Scientist: The target is the extracellular serine-rich protein from Ceratocystis, possibly just one domain of it: MRFTIAALLAATAAMAIPTTTPEDSPSKVAKRGTIHTVWVGDTISPDNLQADVGDQVEFHFLPGVHSVVQSSYLDPCRSNGGFGSTSLSTPSDQNQNDMAFLISIKSKKRIWYYNGANDACQRGVVGAINSPENSKRSLEGFRRAAQTESRTVNSFEVKGGVLVQI

The starting design is an 89-residue minibinder: MTFEVRRFGDHVQVSARRPDGRLVAQANLEREDGDRLAMGFFITSEPVLAELLEALEPVFDALGLSPEQRERVRAVAERQSQERREFLQ

Modelled complex:
Amino acid sequence: MRFTIAALLAATAAMAIPTTTPEDSPSKVAKRGTIHTVWVGDTISPDNLQADVGDQVEFHFLPGVHSVVQSSYLDPCRSNGGFGSTSLSTPSDQNQNDMAFLISIKSKKRIWYYNGANDACQRGVVGAINSPENSKRSLEGFRRAAQTESRTVNSFEVKGGVLVQI
Amino acid sequence: MTFEVRRFGDHVQVSARRPDGRLVAQANLEREDGDRLAMGFFITSEPVLAELLEALEPVFDALGLSPEQRERVRAVAERQSQERREFLQ
């Protein structure tokens, strides 16, 4: 999957509205995406963040075995077929894994995810991206539902993102 | 290029570094319940992929992987190498 940071805007320059500057290239709505860092371990920090289209989220992994797996709100601890980092093991003599898992934000849609290693999901190690504060489908509701699950489905392959060296 | 193998319980990590210490490849393999393998790869180029896969053969032996599992590992490594290349363009 290739992420681009540019949103192309079509201008109707021939309309009665003077809608364009004199440009010979696509509209220059330059959007330098923000890279949001999320720390994944026995907790996820920050566990809720807002990201714009064109941003990226870079998951960093603390000591131990951890993963990130995309879920639906109603089925925590189960993959929805979206992104997955697979399990990454970080030795106790390192502050973080040498690798991070990077995803690109392609829409403002809500994203729910969990740490798929061991019983982390049942311990409430979950996160959200673009979850509205006043939604019935809240991160805390997702966390509570995760804590009632009896099984966790882990990611077996890197998908929906890529591993990068820090 | 040198290869390091580290083992953390059921997780095996194989890292490839240039003499200057720069990481140019890493394979992360973990045996799950049954015969499933969790797999994550960082691979910077096709020549590096080829060397990593050769270096993985003794690791496959040590893990007792079937021919089918080995072919799956190679396919996943190739796919993830290509996906990373495309992601970074």

What is the site like?

Colleague: It spans target strands carrying Met99, Leu102 to Ser104 and Val162 to Gln165, and loops that include Thr86 to Asp98 and Phe156. All structures and binding outcomes here are computed, not measured. The starting design has no reliable pose. Each trial is compared with the best design so far, the reference.

Scientist: With Gln13Tyr and Phe42Leu, which way does binding move?

Colleague: Sharply upward, in the prediction. A pose emerges, with Tyr13 on binder strand 2 against the target's Pro91, and Leu42 on strand 4 against its Met99, Leu163, Val164 and Gln165. Both suit nonpolar surfaces, but their shares can't be separated. This becomes the reference.

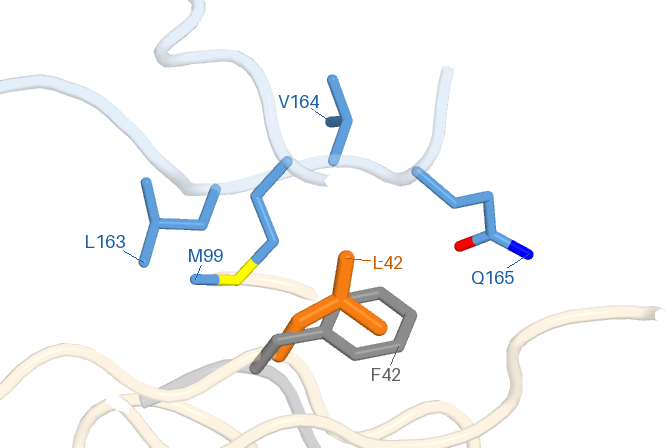
Phe42Leu beside target Met99 and Leu163 to Gln165, with the old side chain gray, the new one orange and the target blue. Dashes in these pictures mark polar contacts in a single prediction; some don't hold up in repeat predictions, and the text doesn't count them.

Scientist: Does Arg36Ile make the binder less sticky?

Colleague: No, it is predicted to be far stickier, and we keep it. Arg36 on strand 4 rests on the target's Phe156, whereas Ile36 has no lasting contact. The binder's Leu37 takes over at Phe156, and its Tyr13 and Asn28 gain hydrogen bonds to target Gln94 and the Ser89 backbone. The benefit seems indirect, perhaps from isoleucine's preference for strands.

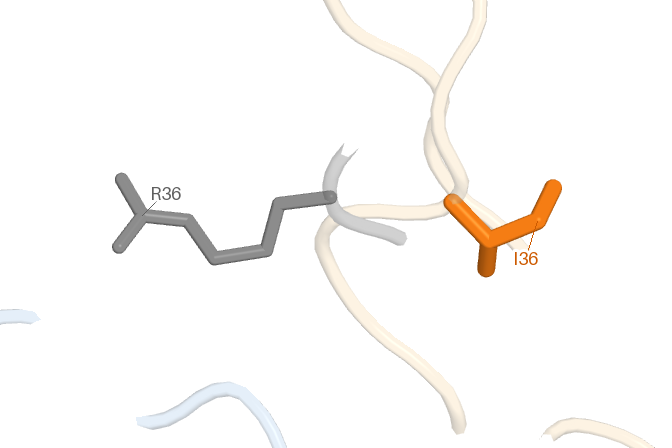
Arg36Ile, with the old binder overlaid on the new pose and no target residue near enough to draw.

Scientist: What is the expected effect of Phe41Tyr with Phe87Tyr?

Colleague: Much weaker predicted binding, with no reliable pose. Phe41 on strand 4 only grazes the target, but Phe87 on helix 2 sits against its Leu102, Ile103, Ser104, Gly161 and Val162. A hydroxyl may fit poorly in that largely nonpolar patch, though either swap could be responsible.

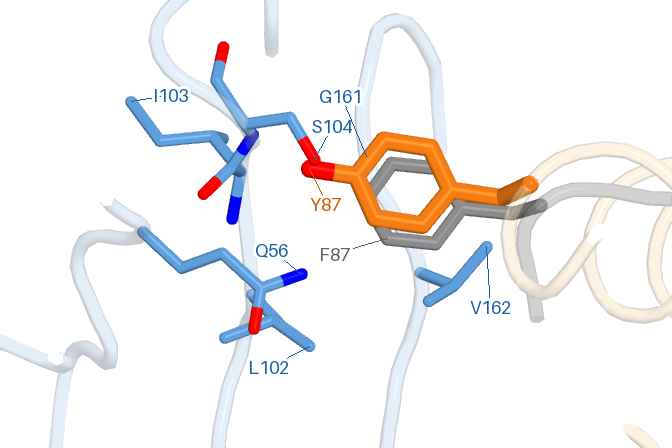
Phe87Tyr overlaid on the earlier pose, near target Leu102 to Ser104, Gly161 and Val162.

Scientist: Do Arg6Met and Met39Val reduce the hold?

Colleague: Yes, the modelled hold drops greatly, and the pose becomes uncertain. Arg6 on strand 1 lies on target Pro91, forms a salt bridge with Asp93 and hydrogen-bonds to Gln94. Methionine can't replace those polar links. The binder's Met39 bonds to target Thr86 and Phe156 through its backbone, which valine might disturb indirectly.

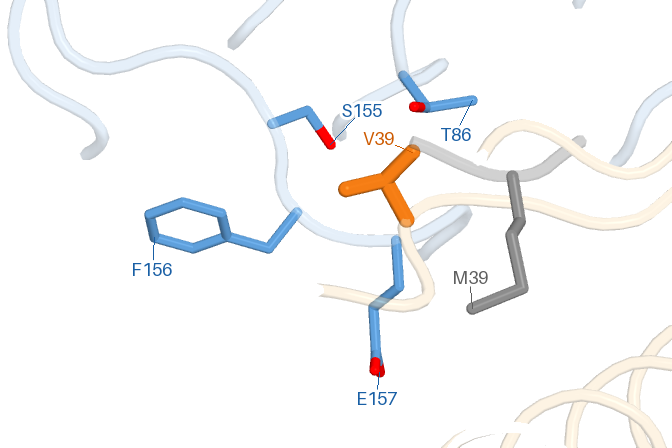
Met39Val near target Thr86 and Phe156.

Scientist: Is binding enhanced by Asn28Glu with Phe41Ile?

Colleague: No, it is predicted to be greatly diminished, again without a dependable pose. Asn28 on strand 3 touches target Leu88 and bonds to the Ser89 backbone. Glutamate is longer and lacks the amide's hydrogen donor. Replacing Phe41 might also unsettle the binder itself.

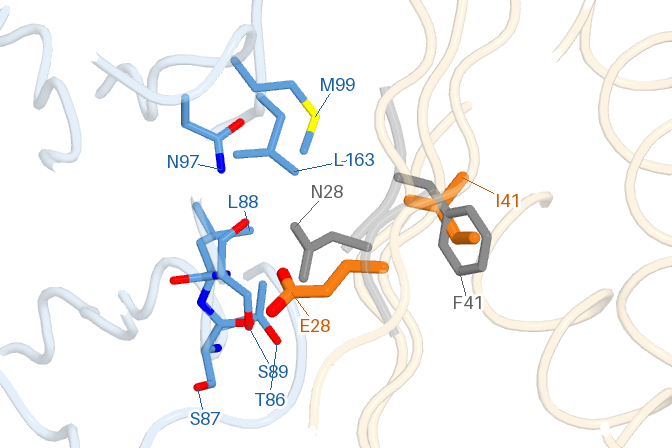
Asn28Glu and Phe41Ile overlaid on the earlier pose, near target Leu88, Ser89, Met99 and Leu163.

Scientist: Which direction does Gly40Ala take binding?

Colleague: Downward, by the prediction. Gly40 on strand 4 skims target Thr86, Val158 and Leu163. Alanine presses on Thr86 and the pose shifts, breaking the Arg6 salt bridge and lifting the binder's Phe8 off target Ser89 and Pro91. There seems to be little room even for a methyl group.

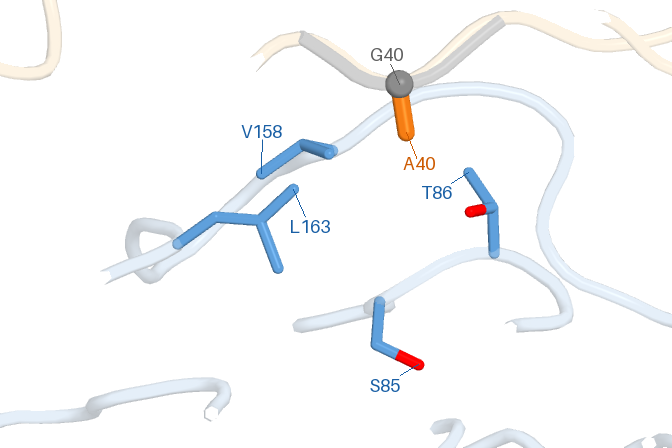
Gly40Ala near target Thr86, Val158 and Leu163, with the old binder overlaid on the new pose.

Scientist: Is the Glu30Phe variant less sticky?

Colleague: Yes, it is modelled as less sticky. Glu30 on strand 3 hydrogen-bonds to target Ser87, while the ring finds no stable partner. Nearby bonds rearrange and Leu42 loses target Leu163, so the cost may go beyond one hydrogen bond.

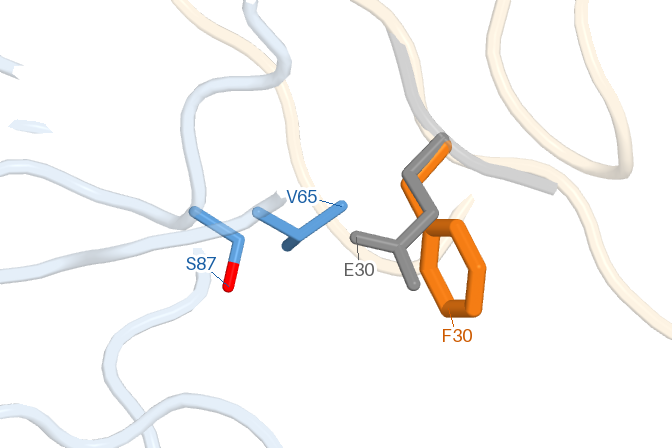
Glu30Phe near target Val65 and Ser87.

Scientist: What should we expect from reversing the first swaps, with Tyr13Gln and Leu42Phe?

Colleague: They are expected to diminish binding greatly. Gln13 loses tyrosine's contact with target Pro91 and its bonds to Gln94 and Asp98. Phe42 touches the same four residues as leucine, but the pose shifts and the Arg6 salt bridge goes. The larger ring might displace the binder, though this pair can't establish that.

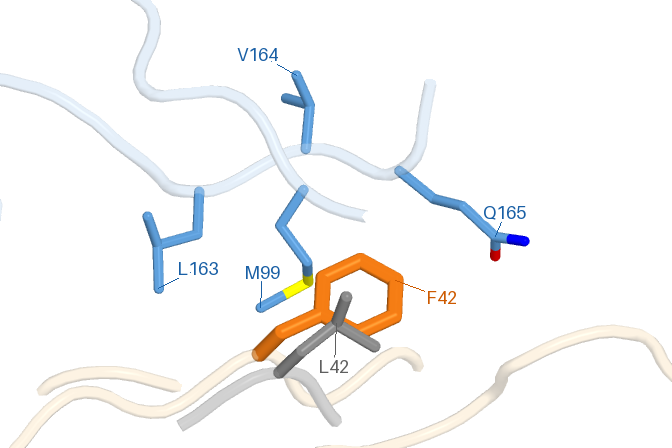
Leu42Phe beside target Met99 and Leu163 to Gln165.

Scientist: Does Leu37Tyr loosen the hold?

Colleague: No, the predicted hold is about the same, so the reference stays. Either side chain reaches from strand 4 to target Phe156, suggesting a tolerant contact.

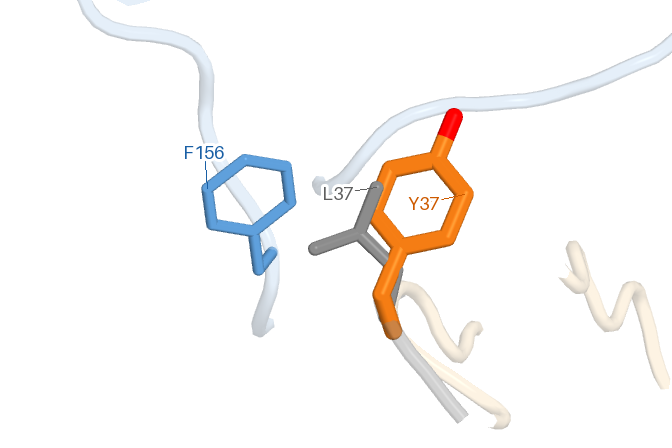
Leu37Tyr beside target Phe156.

Scientist: Do Leu37Lys and Glu83Asp enhance binding?

Colleague: Yes, the prediction is enhanced binding, and this becomes the reference. Lys37 still lies against target Phe156, and lysine can offer a ring both a hydrocarbon stem and a positive charge. On helix 2, Glu83 brushes target Val158 and Val162, and Asp83 only Val162. These contacts don't clearly explain the gain or assign it to either swap.

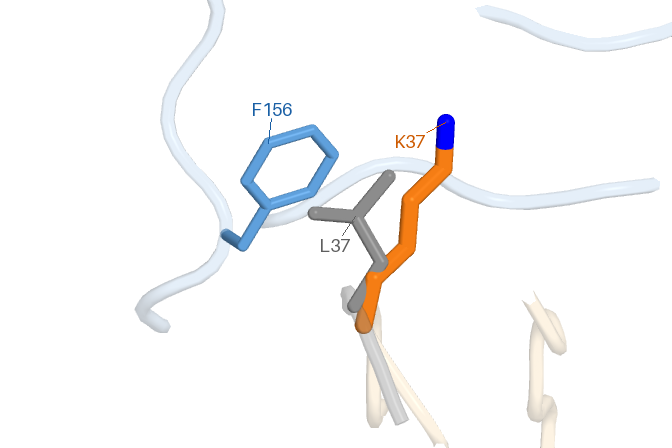
Leu37Lys beside target Phe156.

Scientist: Where does binding go with His11Phe and Arg84Ile?

Colleague: Steeply downward, as modelled. Phe11 on strand 2 touches target Val65, Ser87 and Ser89 but gives up histidine's hydrogen bond to Ser89. Ile84 on helix 2 keeps target Val162 but loses arginine's bonds to Gln165 and the Leu163 backbone. The pose shifts, suggesting that nonpolar contact doesn't replace these bonds.

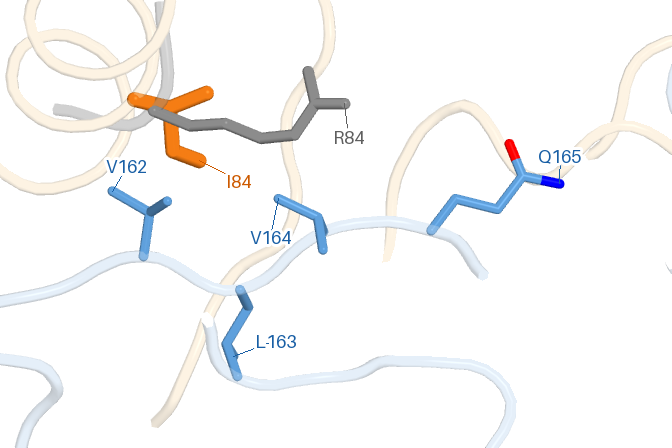
Arg84Ile beside target Val162 to Gln165.

Scientist: Do Leu23Ser and Gly40Ser make it less sticky?

Colleague: Yes, far less sticky in the prediction. In a binder loop, Ser23 keeps target Asp98 but trades leucine's packing on Gln165 for a backbone hydrogen bond. Ser40 bonds to and presses on target Thr86, while contacts from the binder's Arg6, His11 and Arg84 are lost. Crowding at position 40 would fit the alanine result, though Ser23 may contribute.

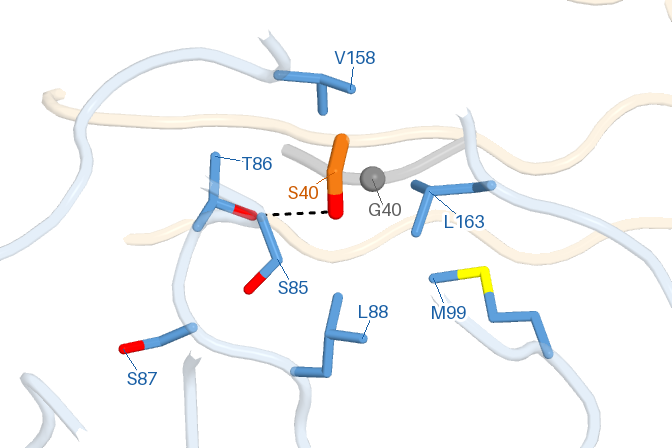
Gly40Ser near target Thr86, Leu88, Met99 and Leu163.

Scientist: What effect is expected from Arg6Tyr and Phe41Met?

Colleague: A large predicted loss, leaving no trustworthy pose. Tyrosine can't supply arginine's charge to target Asp93. Phe41 hardly meets the target, yet every variant replacing it fares badly, always alongside another swap.

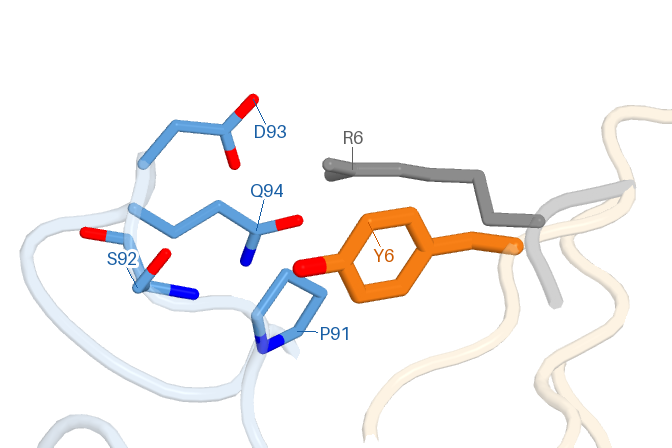
Arg6Tyr overlaid on the earlier pose, near target Pro91, Asp93 and Gln94.

Scientist: Do Phe87His and Leu88Gln, both on helix 2, reduce the hold?

Colleague: Yes, the computed hold is much reduced. His87 retains target Leu102 and Val162 and bonds to Ser104, but loses Ile103 and Gly161. Gln88 loses leucine's faint touch on target Val164. As with tyrosine, a more polar ring may suit this patch poorly, though neither is tried alone.

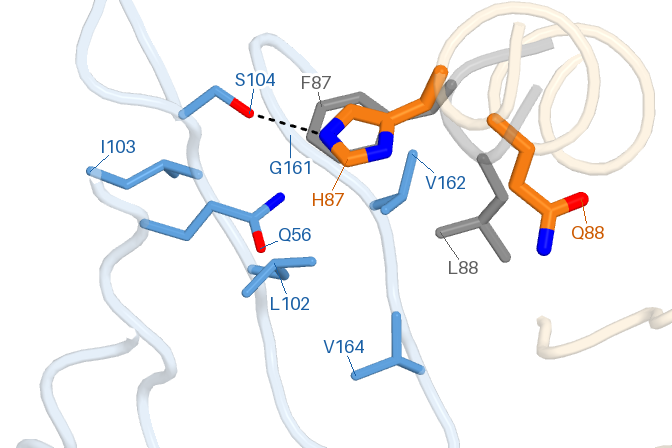
Phe87His and Leu88Gln near target Leu102 to Ser104, Val162 and Val164.

Scientist: Is binding enhanced by Asn28His and Leu42Tyr?

Colleague: No, it is predicted to fall sharply, with no credible pose. Asn28 fits against target Leu88 and Ser89, and Leu42 against Met99, Val164 and Gln165. Rings may be too bulky at either spot.

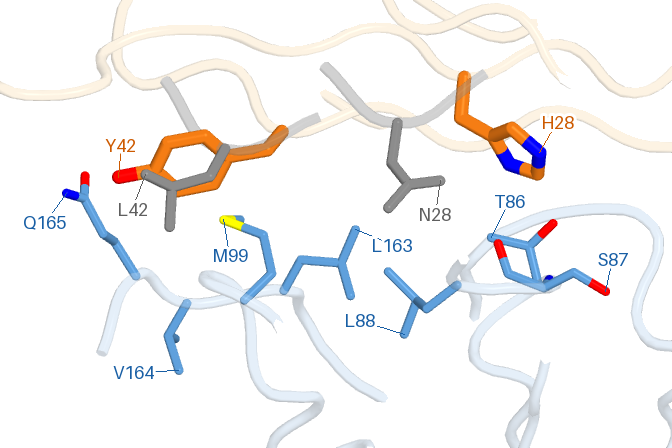
Leu42Tyr and Asn28His overlaid on the earlier pose, near target Leu88, Met99, Val164 and Gln165.

Scientist: Which way does Tyr13Glu move binding?

Colleague: Neither way appreciably, in the prediction, so the reference stands. Glu13 merely grazes target Ser89, giving up tyrosine's contacts with Pro91, Gln94, Asn97 and Asp98. The Arg6 salt bridge goes too, while the binder's Leu23 gains target Met99. The contacts don't explain this tolerance, but it suggests Tyr13 is dispensable and points toward position 42 in the earlier paired swaps.

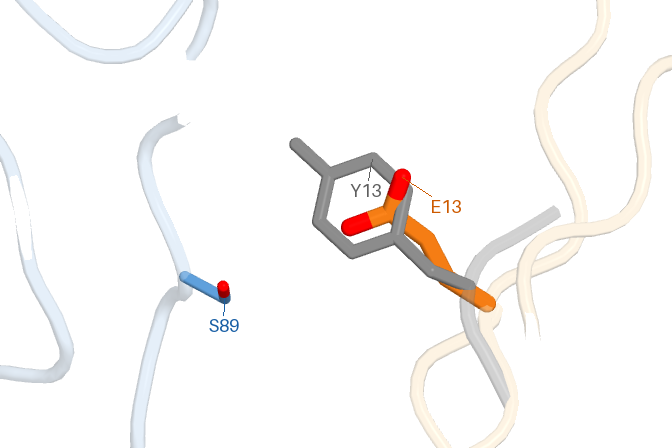
Tyr13Glu near target Ser89, with the old binder overlaid on the new pose.

Scientist: Is the binder less sticky with Gln26Ser and Glu30Leu?

Colleague: No, it is predicted to be about equally sticky, and the reference stays. On strand 3, Ser26 touches target Met99 as glutamine does. Glu30 only brushes target Val65 and Ser87 in this reference, and Leu30 only brushes Phe156, so little seems to be at stake.

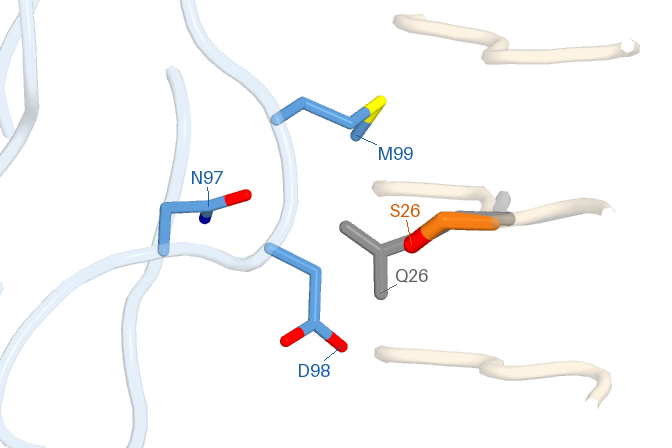
Gln26Ser near target Asn97, Asp98 and Met99.

Scientist: Which design is best overall?

Colleague: The one carrying Gln13Tyr, Arg36Ile, Leu37Lys, Phe42Leu and Glu83Asp, with a confidently modelled interface and far better predicted binding than the start: MTFEVRRFGDHVYVSARRPDGRLVAQANLEREDGDIKAMGFLITSEPVLAELLEALEPVFDALGLSPEQRERVRAVAERQSQDRREFLQ

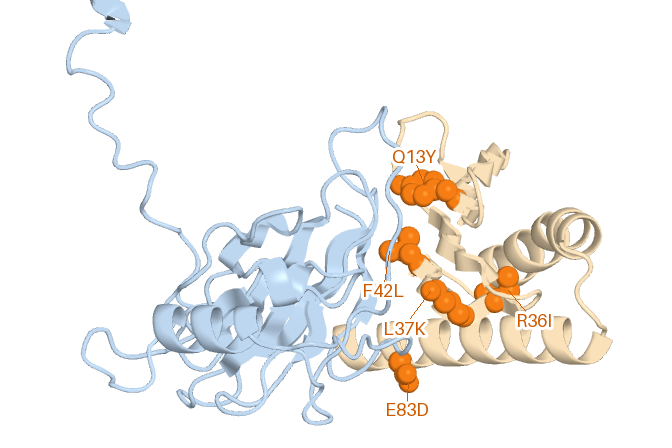
The final complex, with the target pale blue, the binder pale orange and side chains differing from the start as orange spheres.

Scientist: So what does this target want from a binder?

Colleague: The predictions favor nonpolar side chains on its strands: Leu42 against target Met99 and Val164, and Phe87 against Leu102, Ile103 and Val162. They favor polar partners around these: Arg84 for target Gln165 and the Leu163 backbone, His11 and Asn28 for Ser89, and Arg6 for Asp93 and Gln94. Much of that evidence comes from paired swaps, and the Arg6 bonds can be lost without a predicted cost.

Single swaps support isoleucine over arginine at binder position 36 and glycine at 40. Position 37 accepts leucine, tyrosine or lysine against target Phe156, with lysine and Asp83 favored as a pair. Position 13 accepts tyrosine or glutamate. The predictions argue against a side chain at 40, rings at 28, 30 or 42 and more polar rings at 87, and they counsel caution in replacing Phe41.